Fitting a nanobody to ribosomal protein uL22

How does a binder grip a mostly helical surface where small hydrophobic side chains lie among charged and polar ones? It must cover the greasy patches without crowding them or stranding a charge away from water. That is the problem posed here by uL22, a protein of the large bacterial ribosomal subunit.

Target: MQVRALARGVRMSPQKARLVVDAIRGRAAVEALAFLDTSPKAASEVVAKILRSALANAANNFSLNTDGMVVVTATADKGPTLPRRFRPRARGQAGVIEKKTTHITVVVSNDIEPTRRGYKRKPA

Starting nanobody: EVQLVESGGGLVQAGGSLRLSCAASGRTSGTLKMGWFRQAPGKERTFVARIFSGVDITYYADSVKGRFTISRDNAKNTVYLQMNSLKPEDTAIYYCAAWVLTATGGEEQYWGQGTQVTVSS

Structure prediction before any mutation:
Amino acid sequence: MQVRALARGVRMSPQKARLVVDAIRGRAAVEALAFLDTSPKAASEVVAKILRSALANAANNFSLNTDGMVVVTATADKGPTLPRRFRPRARGQAGVIEKKTTHITVVVSNDIEPTRRGYKRKPA
Amino acid sequence: EVQLVESGGGLVQAGGSLRLSCAASGRTSGTLKMGWFRQAPGKERTFVARIFSGVDITYYADSVKGRFTISRDNAKNTVYLQMNSLKPEDTAIYYCAAWVLTATGGEEQYWGQGTQVTVSS
Repeated sequence: MQVRALARGVRMSPQKARLVVDAIRGRAAVEALAFLDTSPKAASEVVAKILRSALANAANNFSLNTDGMVVVTATADKGPTLPRRFRPRARGQAGVIEKKTTHITVVVSNDIEPTRRGYKRKPA
Repeated sequence: EVQLVESGGGLVQAGGSLRLSCAASGRTSGTLKMGWFRQAPGKERTFVARIFSGVDITYYADSVKGRFTISRDNAKNTVYLQMNSLKPEDTAIYYCAAWVLTATGGEEQYWGQGTQVTVSS
């Protein structure tokens, strides 16, 4: 069974978000959370919140054990860039500010094994 | 609601060992991690060890590294703390804690009632 969580329009670049979602795809969901909680990246906090939402839905809505969940999908797609180029009443060459947004999707599943295990700093 | 019951505390001589147990019951499906804290007389409660559910990821306070080992029996929903090479400064009430997802994706923290560990000189 797969459980999805989605955040649209997150104020960060898709590139920064993609680095983080790539690090959790295919891993045990609890292991991914442990990694994200120790990561200093701002995107890690956002992705951890979305992953927690997927796990909470799994545990509370479907009575699934979180310790058996695997991140099967983790994507970061470009969202709209708003508000933009109209800051000035007329077009200004120096006044353009673009605020990138990202749509982040996390899907967890209880019916597959992790395809990736451990992070580099994991000797304990 | 999750209930935590600690056991295994007692009096032991310095250099000795004890094994604490914490049995979890109730709505345990959303449990992310469990751990141990301790509170010495007149001191604040401090972190000892933590283990994540379903994976072998553990964390220890520097003061107990190499002497204490946290482990989990998933079939019994029980977490253990093996305490070796005990010192008088390990004397404290040891509390089990669990972090459980809420319906909104936050975490709720649950505590046991504690078990006394006393290490004599």

All structures and outcomes are computed, and none is measured by experiment. Numbering is sequential along each chain, not an antibody scheme. Each round edits the incumbent, the best design so far. Residues belong to the binder, mostly to its loops CDR1, CDR2 and CDR3, unless marked as the target's.

Q: What does T31H + K33R + I57M do? In CDR1, Thr31 hydrogen-bonds through its backbone to target Thr66 and Lys33 grazes target Asp37. In CDR2, Ile57 rests on target Glu31 and Ala34.

A: It is predicted to be very damaging. No reliable pose emerges, so the cause stays hidden.

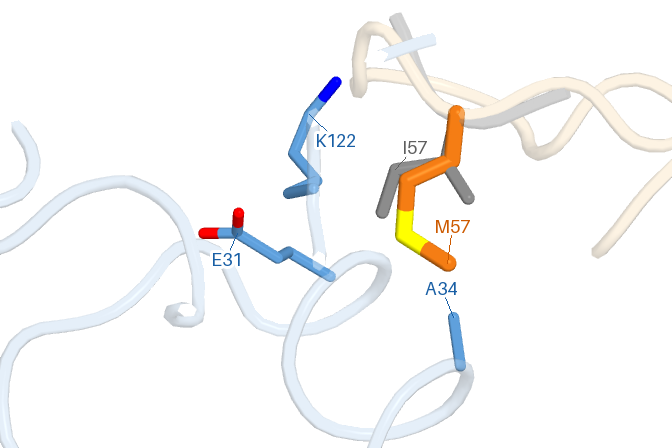
I57M overlaid on the earlier pose near target Glu31, Ala34 and Lys122, with the old side chain gray, the new one orange and target residues blue. The close-ups each come from a single predicted structure, whose polar contacts are dashed; some don't hold up in repeat predictions, and the text doesn't count them.

Q: How does S29L + D56T fare? Ser29 touches target Asn65 and makes backbone hydrogen bonds with target Thr66. Asp56 has no lasting contact.

A: It is predicted to strengthen binding and becomes the incumbent. Leu29 keeps those contacts and adds target Ser63 and Leu64, while Tyr59 gains a hydrogen bond to the backbone of target Pro123. Thr56 stays clear, so leucine's wider coverage is the likelier cause.

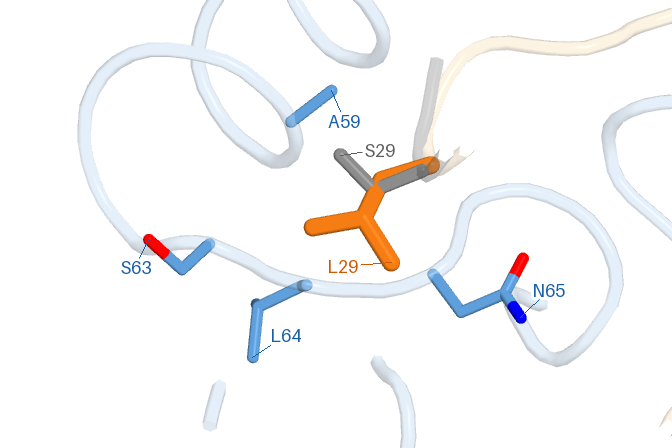
S29L beside target Ala59, Ser63, Leu64 and Asn65.

Q: What about L29F + L32F + S53F? Leu29 covers the target's Ser63–Asn65 loop, Leu32 lies on target Leu33, and Ser53 skims target Val30 and Asp67.

A: This comes out behind in the prediction. Phe29 reaches target Ala59 but loses the hydrogen bonds to target Thr66, and the other rings find no new partners. Tyr59's bond also goes. The added bulk may displace the backbone.

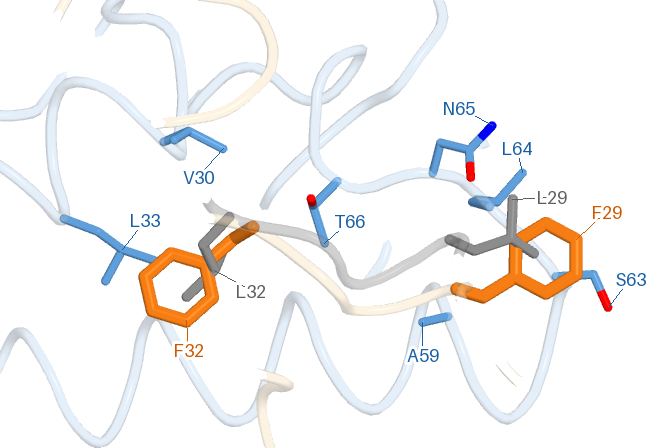
L29F and L32F near target Val30, Leu33 and Ala59 and the Ser63–Thr66 stretch.

Q: What follows from L32I + G105A? Leu32 contacts target Leu33, and Gly105 in CDR3 brushes target Arg52 and Ala56.

A: The pair is predicted to be tolerated, with no clear change, and the incumbent stays. Ile32 adds target Val30, and Ala105 meets target Arg52 and Ser53. Glu107 loses its packing on that arginine, perhaps offsetting the gains.

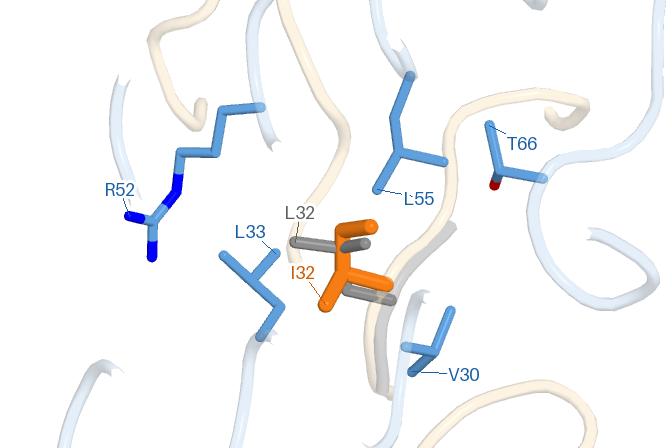
L32I among target Val30, Leu33, Arg52, Leu55 and Thr66.

Q: And G30A + L101I? Gly30 lies lightly against target Ala59 and Thr66, and Leu101 sits on target Arg52 and Leu55.

A: These are expected to hurt badly, leaving no trustworthy pose. An extra methyl may not fit at 30, or isoleucine's branch near the backbone may suit the helix poorly.

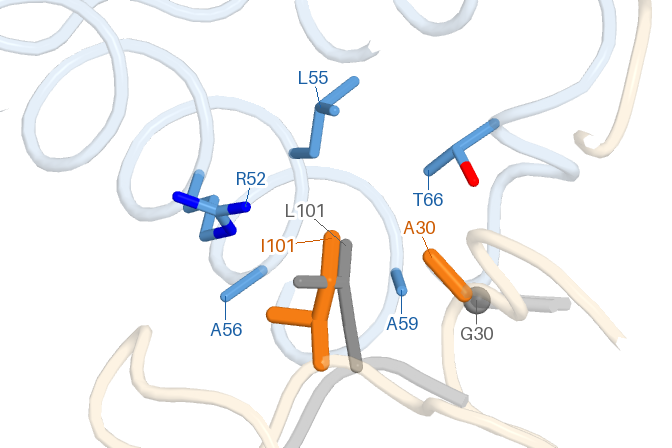
L101I and G30A near target Arg52, Leu55, Ala56, Ala59 and Thr66.

Q: How does T102L + A103L + G106E turn out? Thr102 and Ala103 skim target Ala56 and Asn60, and Gly106 skims target Arg52.

A: The variant is predicted to bind far more weakly and has no dependable pose. Every side chain grows, possibly crowding CDR3 against the helix.

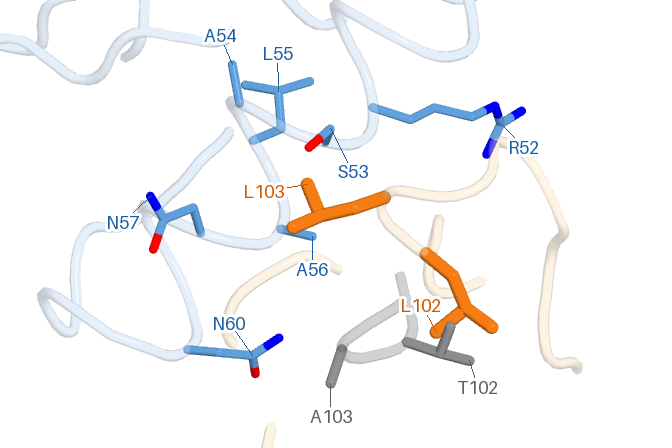
A103L and T102L overlaid on the earlier pose beside target Arg52–Asn57 and Asn60.

Q: What comes of R27T + F52Y + I57Y? Arg27 grazes target Asn60, Phe52 covers target Val30, Ala34 and Ala124, and Ile57 contacts target Glu31 and Pro123.

A: The set is predicted to weaken binding. Tyr52 and Lys33 gain polar links to target Asp37, but the pose shifts and Leu29 leaves the target's Ser63–Asn65 loop. That loss probably outweighs the new links.

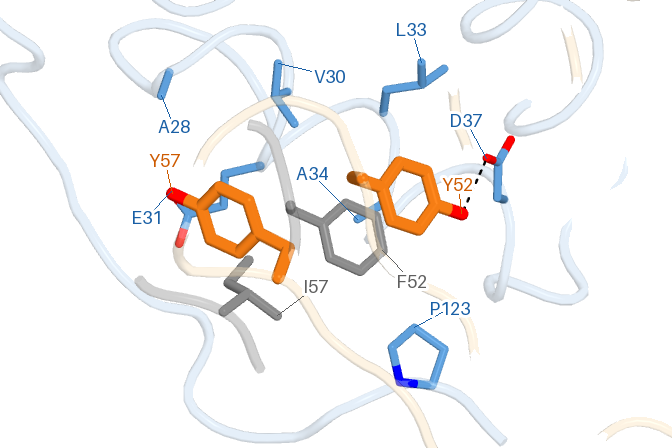
F52Y and I57Y near target Val30, Glu31, Ala34, Asp37 and Pro123.

Q: What does F52Y + G105A + G106D bring? Phe52 covers target Val30, Ala34 and Ala124, while both glycines brush target Arg52.

A: It is predicted to be advantageous and becomes the incumbent. Tyr52 holds target Val30 and Ala34, Ala105 meets target Arg52 and Ser53, and Asp106 has no steady partner. Leu101 adds target Ala56, while Thr102 and Ala103 engage target Asn60. CDR3 seems better seated, though no single edit can take the credit.

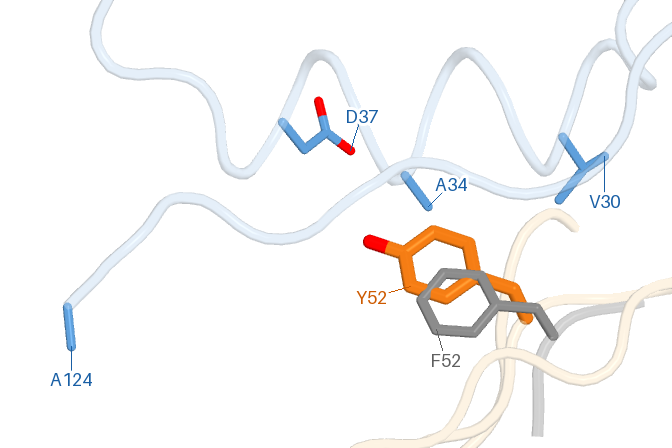
F52Y beside target Val30, Ala34, Asp37 and Ala124.

Q: Where does L29S + K33Y + Y52F lead? Leu29 covers the target's Ser63–Asn65 loop, Lys33 sits near the like-charged target Arg52, and Tyr52 lies on target Val30 and Ala34.

A: It falls far behind in the prediction, with no credible pose. Lost coverage at 29 may contribute, and removing the charge repulsion does not compensate.

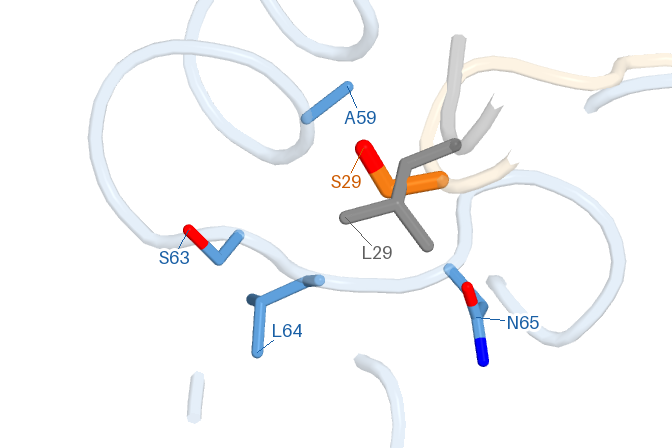
L29S near target Ala59, Ser63, Leu64 and Asn65.

Q: What of L32D + L101Y + E107M? Leu32 contacts target Leu33, and Leu101 contacts target Arg52, Leu55 and Ala56. Glu107 forms a salt bridge with that arginine, though it lies near target Asp37.

A: Severe damage is predicted, and no pose is convincing. A charge on a hydrophobic patch, a bulky ring and a lost salt bridge are all plausible causes.

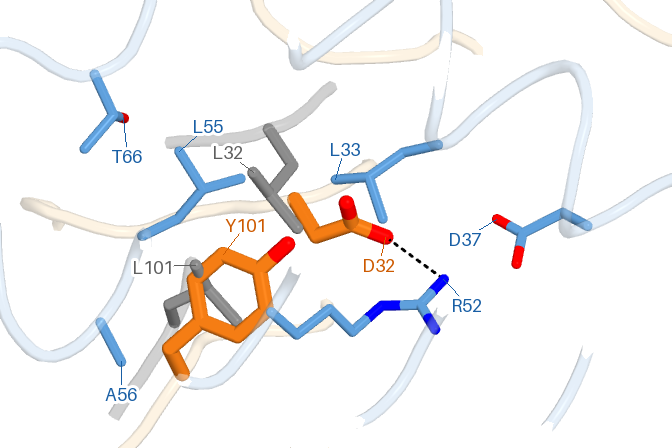
L101Y and L32D near target Leu33, Asp37, Arg52, Leu55 and Ala56.

Q: How about L32A + G54Y + A105G? Leu32 rests on target Leu33, Gly54 grazes target Asp67, and Ala105 touches target Arg52 and Ser53.

A: These are expected to hurt greatly, and no reliable pose forms. Trimming two side chains likely removes packing, and a ring at 54 may lack room.

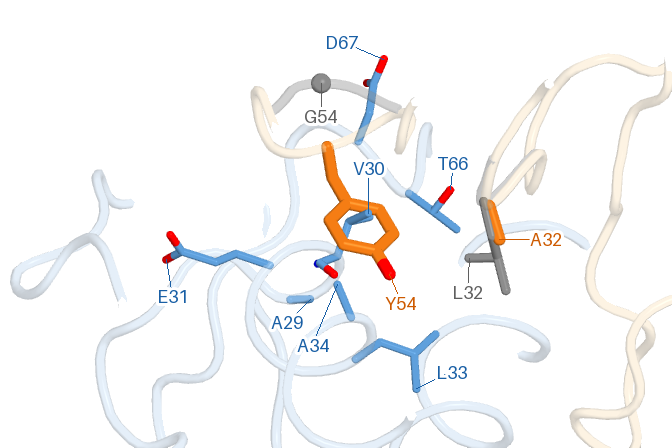
G54Y and L32A overlaid on the earlier pose near target Val30, Leu33, Thr66 and Asp67.

Q: What happens with L29S + Y52F + E107L? Leu29 covers the target's Ser63–Asn65 loop, Tyr52 covers target Val30 and Ala34, and Glu107 pairs with target Arg52.

A: Much weaker binding is predicted, without a dependable pose. Leucine cannot form the salt bridge, which may compound the loss of bulk at 29.

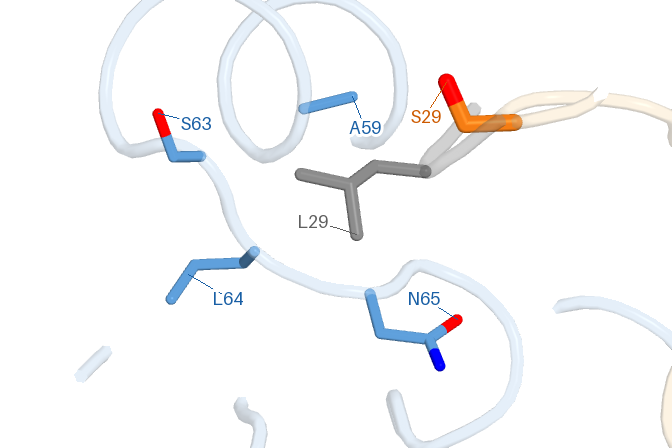
L29S beside target Ala59, Ser63, Leu64 and Asn65.

Q: And Y52F + S53A + Q109I? Tyr52 lies on target Val30 and Ala34, Ser53 skims target Val30 and Asp67, and Gln109 has no lasting contact.

A: The variant comes out far behind in the prediction, lacking a credible pose. Two hydroxyls disappear near target aspartates, but the incumbent's contacts do not explain so large a drop.

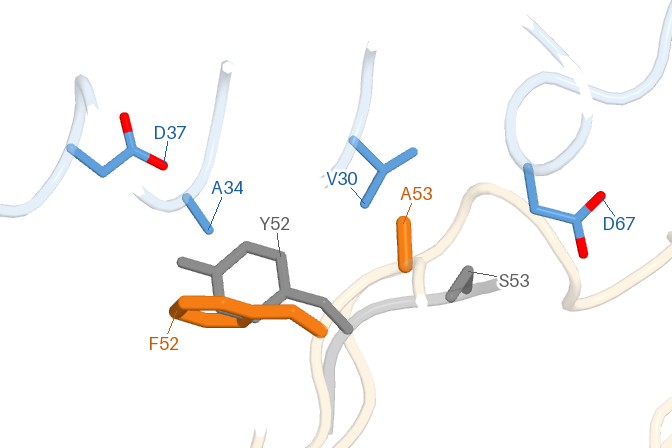
Y52F and S53A overlaid on the earlier pose near target Val30, Ala34, Asp37 and Asp67.

Q: What is the effect of L29S + G30N + V55N? Leu29 engages target Ser63 through Thr66, Gly30 brushes target Ala59 and Thr66, and Val55 brushes target Ala28, Val30 and Glu31.

A: It is predicted to weaken binding sharply. Ser29 hardly reaches target Thr66, Asn30 makes only glancing contact, and Asn55 has no steady partner. Backbone hydrogen bonds from positions 29, 31 and 102 vanish, apparently outweighing new bonds from Tyr52 and Ser53 to the target's aspartates.

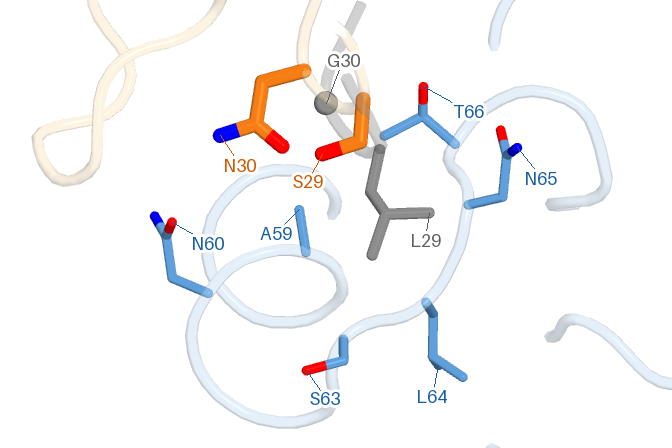
L29S and G30N near target Ala59, Asn60 and Ser63–Thr66.

Q: How does K33Y + Y52F do? Lys33 is close to target Arg52, and Tyr52 rests on target Val30 and Ala34.

A: The pair is predicted to be highly damaging, even with Leu29 intact. Phe52 keeps both contacts, Tyr33 finds no partner, and Glu107 loses packing on target Arg52. These modest changes leave the size of the drop unexplained.

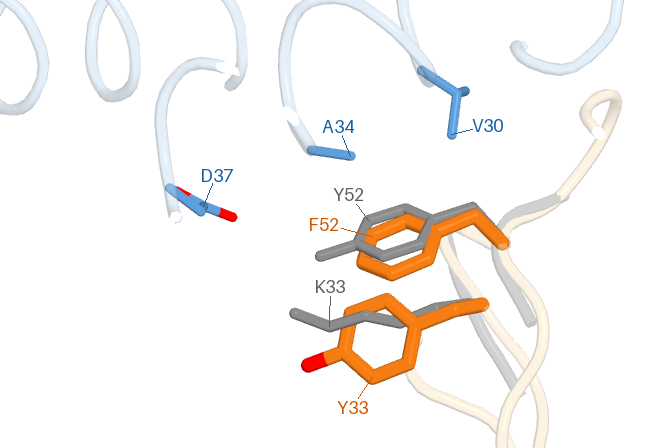
Y52F and K33Y near target Val30, Ala34 and Asp37.

Q: What results from L29W + S53R + A105W? Leu29 engages target Ser63 through Thr66, Ser53 grazes target Val30 and Asp67, and Ala105 meets target Arg52 and Ser53.

A: This is expected to hurt badly. The binder adopts a different pose, with Trp105 against target Val30, Leu33, Leu55 and Met69, and Trp29 moved to target Val30 and Asp67. The large side chains probably cannot fit the earlier arrangement.

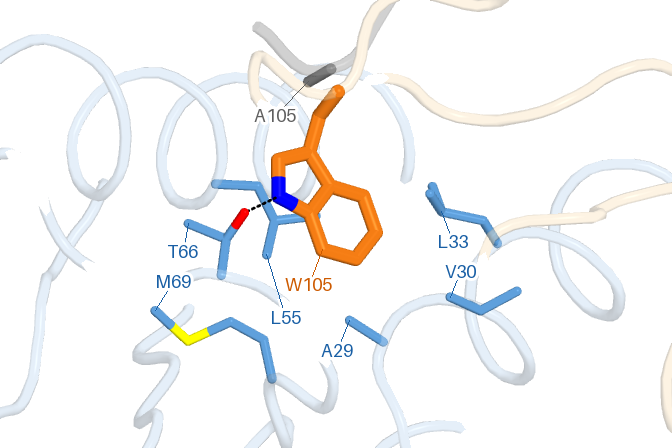
A105W, with the old binder overlaid on the new pose, near target Val30, Leu33, Leu55, Thr66 and Met69.

Q: What about L29Y + L32I + V55T? Leu29 engages target Ser63 through Thr66, Leu32 contacts target Leu33, and Val55 skims target Ala28, Val30 and Glu31.

A: The variant is predicted to bind more tightly and becomes the incumbent. Tyr29 covers target Ala59, Ser63 and Leu64 while keeping the bonds to target Thr66, unlike Phe29 earlier. Ile32 adds target Val30, Thr55 settles on target Val30 and Glu31, and Tyr52 hydrogen-bonds to target Asp37. Broader packing with intact backbone pairing likely explains the gain.

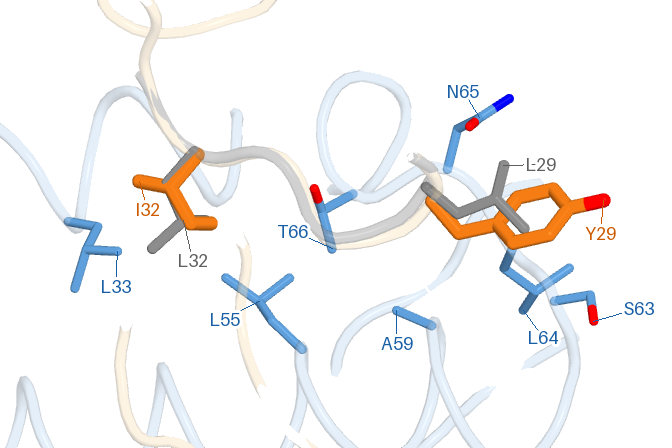
L29Y and L32I near target Leu33, Leu55, Ala59 and Ser63–Thr66.

Q: How does T31H + Y52L fare? Thr31's backbone bonds to target Thr66, while Tyr52 covers target Val30 and Ala34 and bonds to target Asp37.

A: Far weaker binding is predicted. His31 keeps its backbone bond and Leu52 its packing, but leucine cannot bond to the aspartate, and Tyr29 loses target Leu64 and its bonds to target Thr66. Both loops seem to loosen.

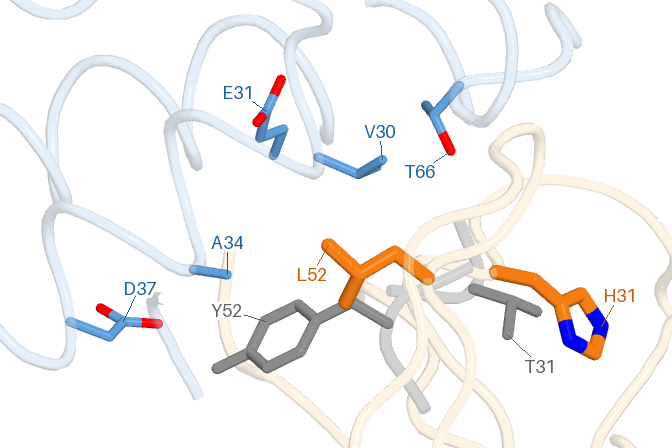
Y52L and T31H near target Val30, Glu31, Ala34, Asp37 and Thr66.

The best design is the incumbent from round 17, which carries S29Y + L32I + F52Y + V55T + D56T + G105A + G106D. It comes out far ahead of the start in the prediction, with a confidently modelled interface.

Final nanobody: EVQLVESGGGLVQAGGSLRLSCAASGRTYGTIKMGWFRQAPGKERTFVARIYSGTTITYYADSVKGRFTISRDNAKNTVYLQMNSLKPEDTAIYYCAAWVLTATADEEQYWGQGTQVTVSS

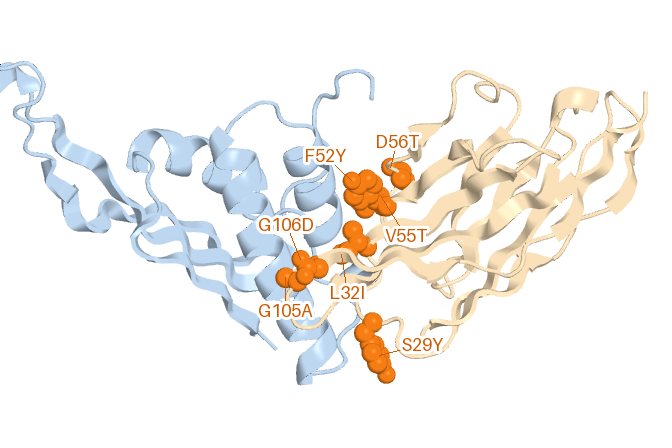
The final complex, with the target pale blue, the binder pale orange and side chains that differ from the start as orange spheres.

What does this target want? The predictions favor leucine or tyrosine at 29 covering target Ser63 and Leu64, with the backbone at 29 and 31 bonded to target Thr66. They favor isoleucine or leucine at 32 against target Leu33, and tyrosine at 52, whose ring covers target Val30 and Ala34 and whose hydroxyl can reach target Asp37. Thr55 and Ile57 extend this patch to target Glu31.

In CDR3 they favor Leu101 against target Leu55 and Ala56, with small residues at 102, 103 and 105 along the helix. Acid–base pairs complete the interface: Glu107 with target Arg52, and framework Arg72 with target Asp67.

Because edits come in groups, the warnings are tentative. The predictions disfavor shrinking or charging the hydrophobic residues, enlarging Gly30, replacing Lys33, Tyr52 or Glu107, and crowding CDR3. New contacts tend not to pay when CDR1 loses its hold on the target's Ser63–Thr66 stretch.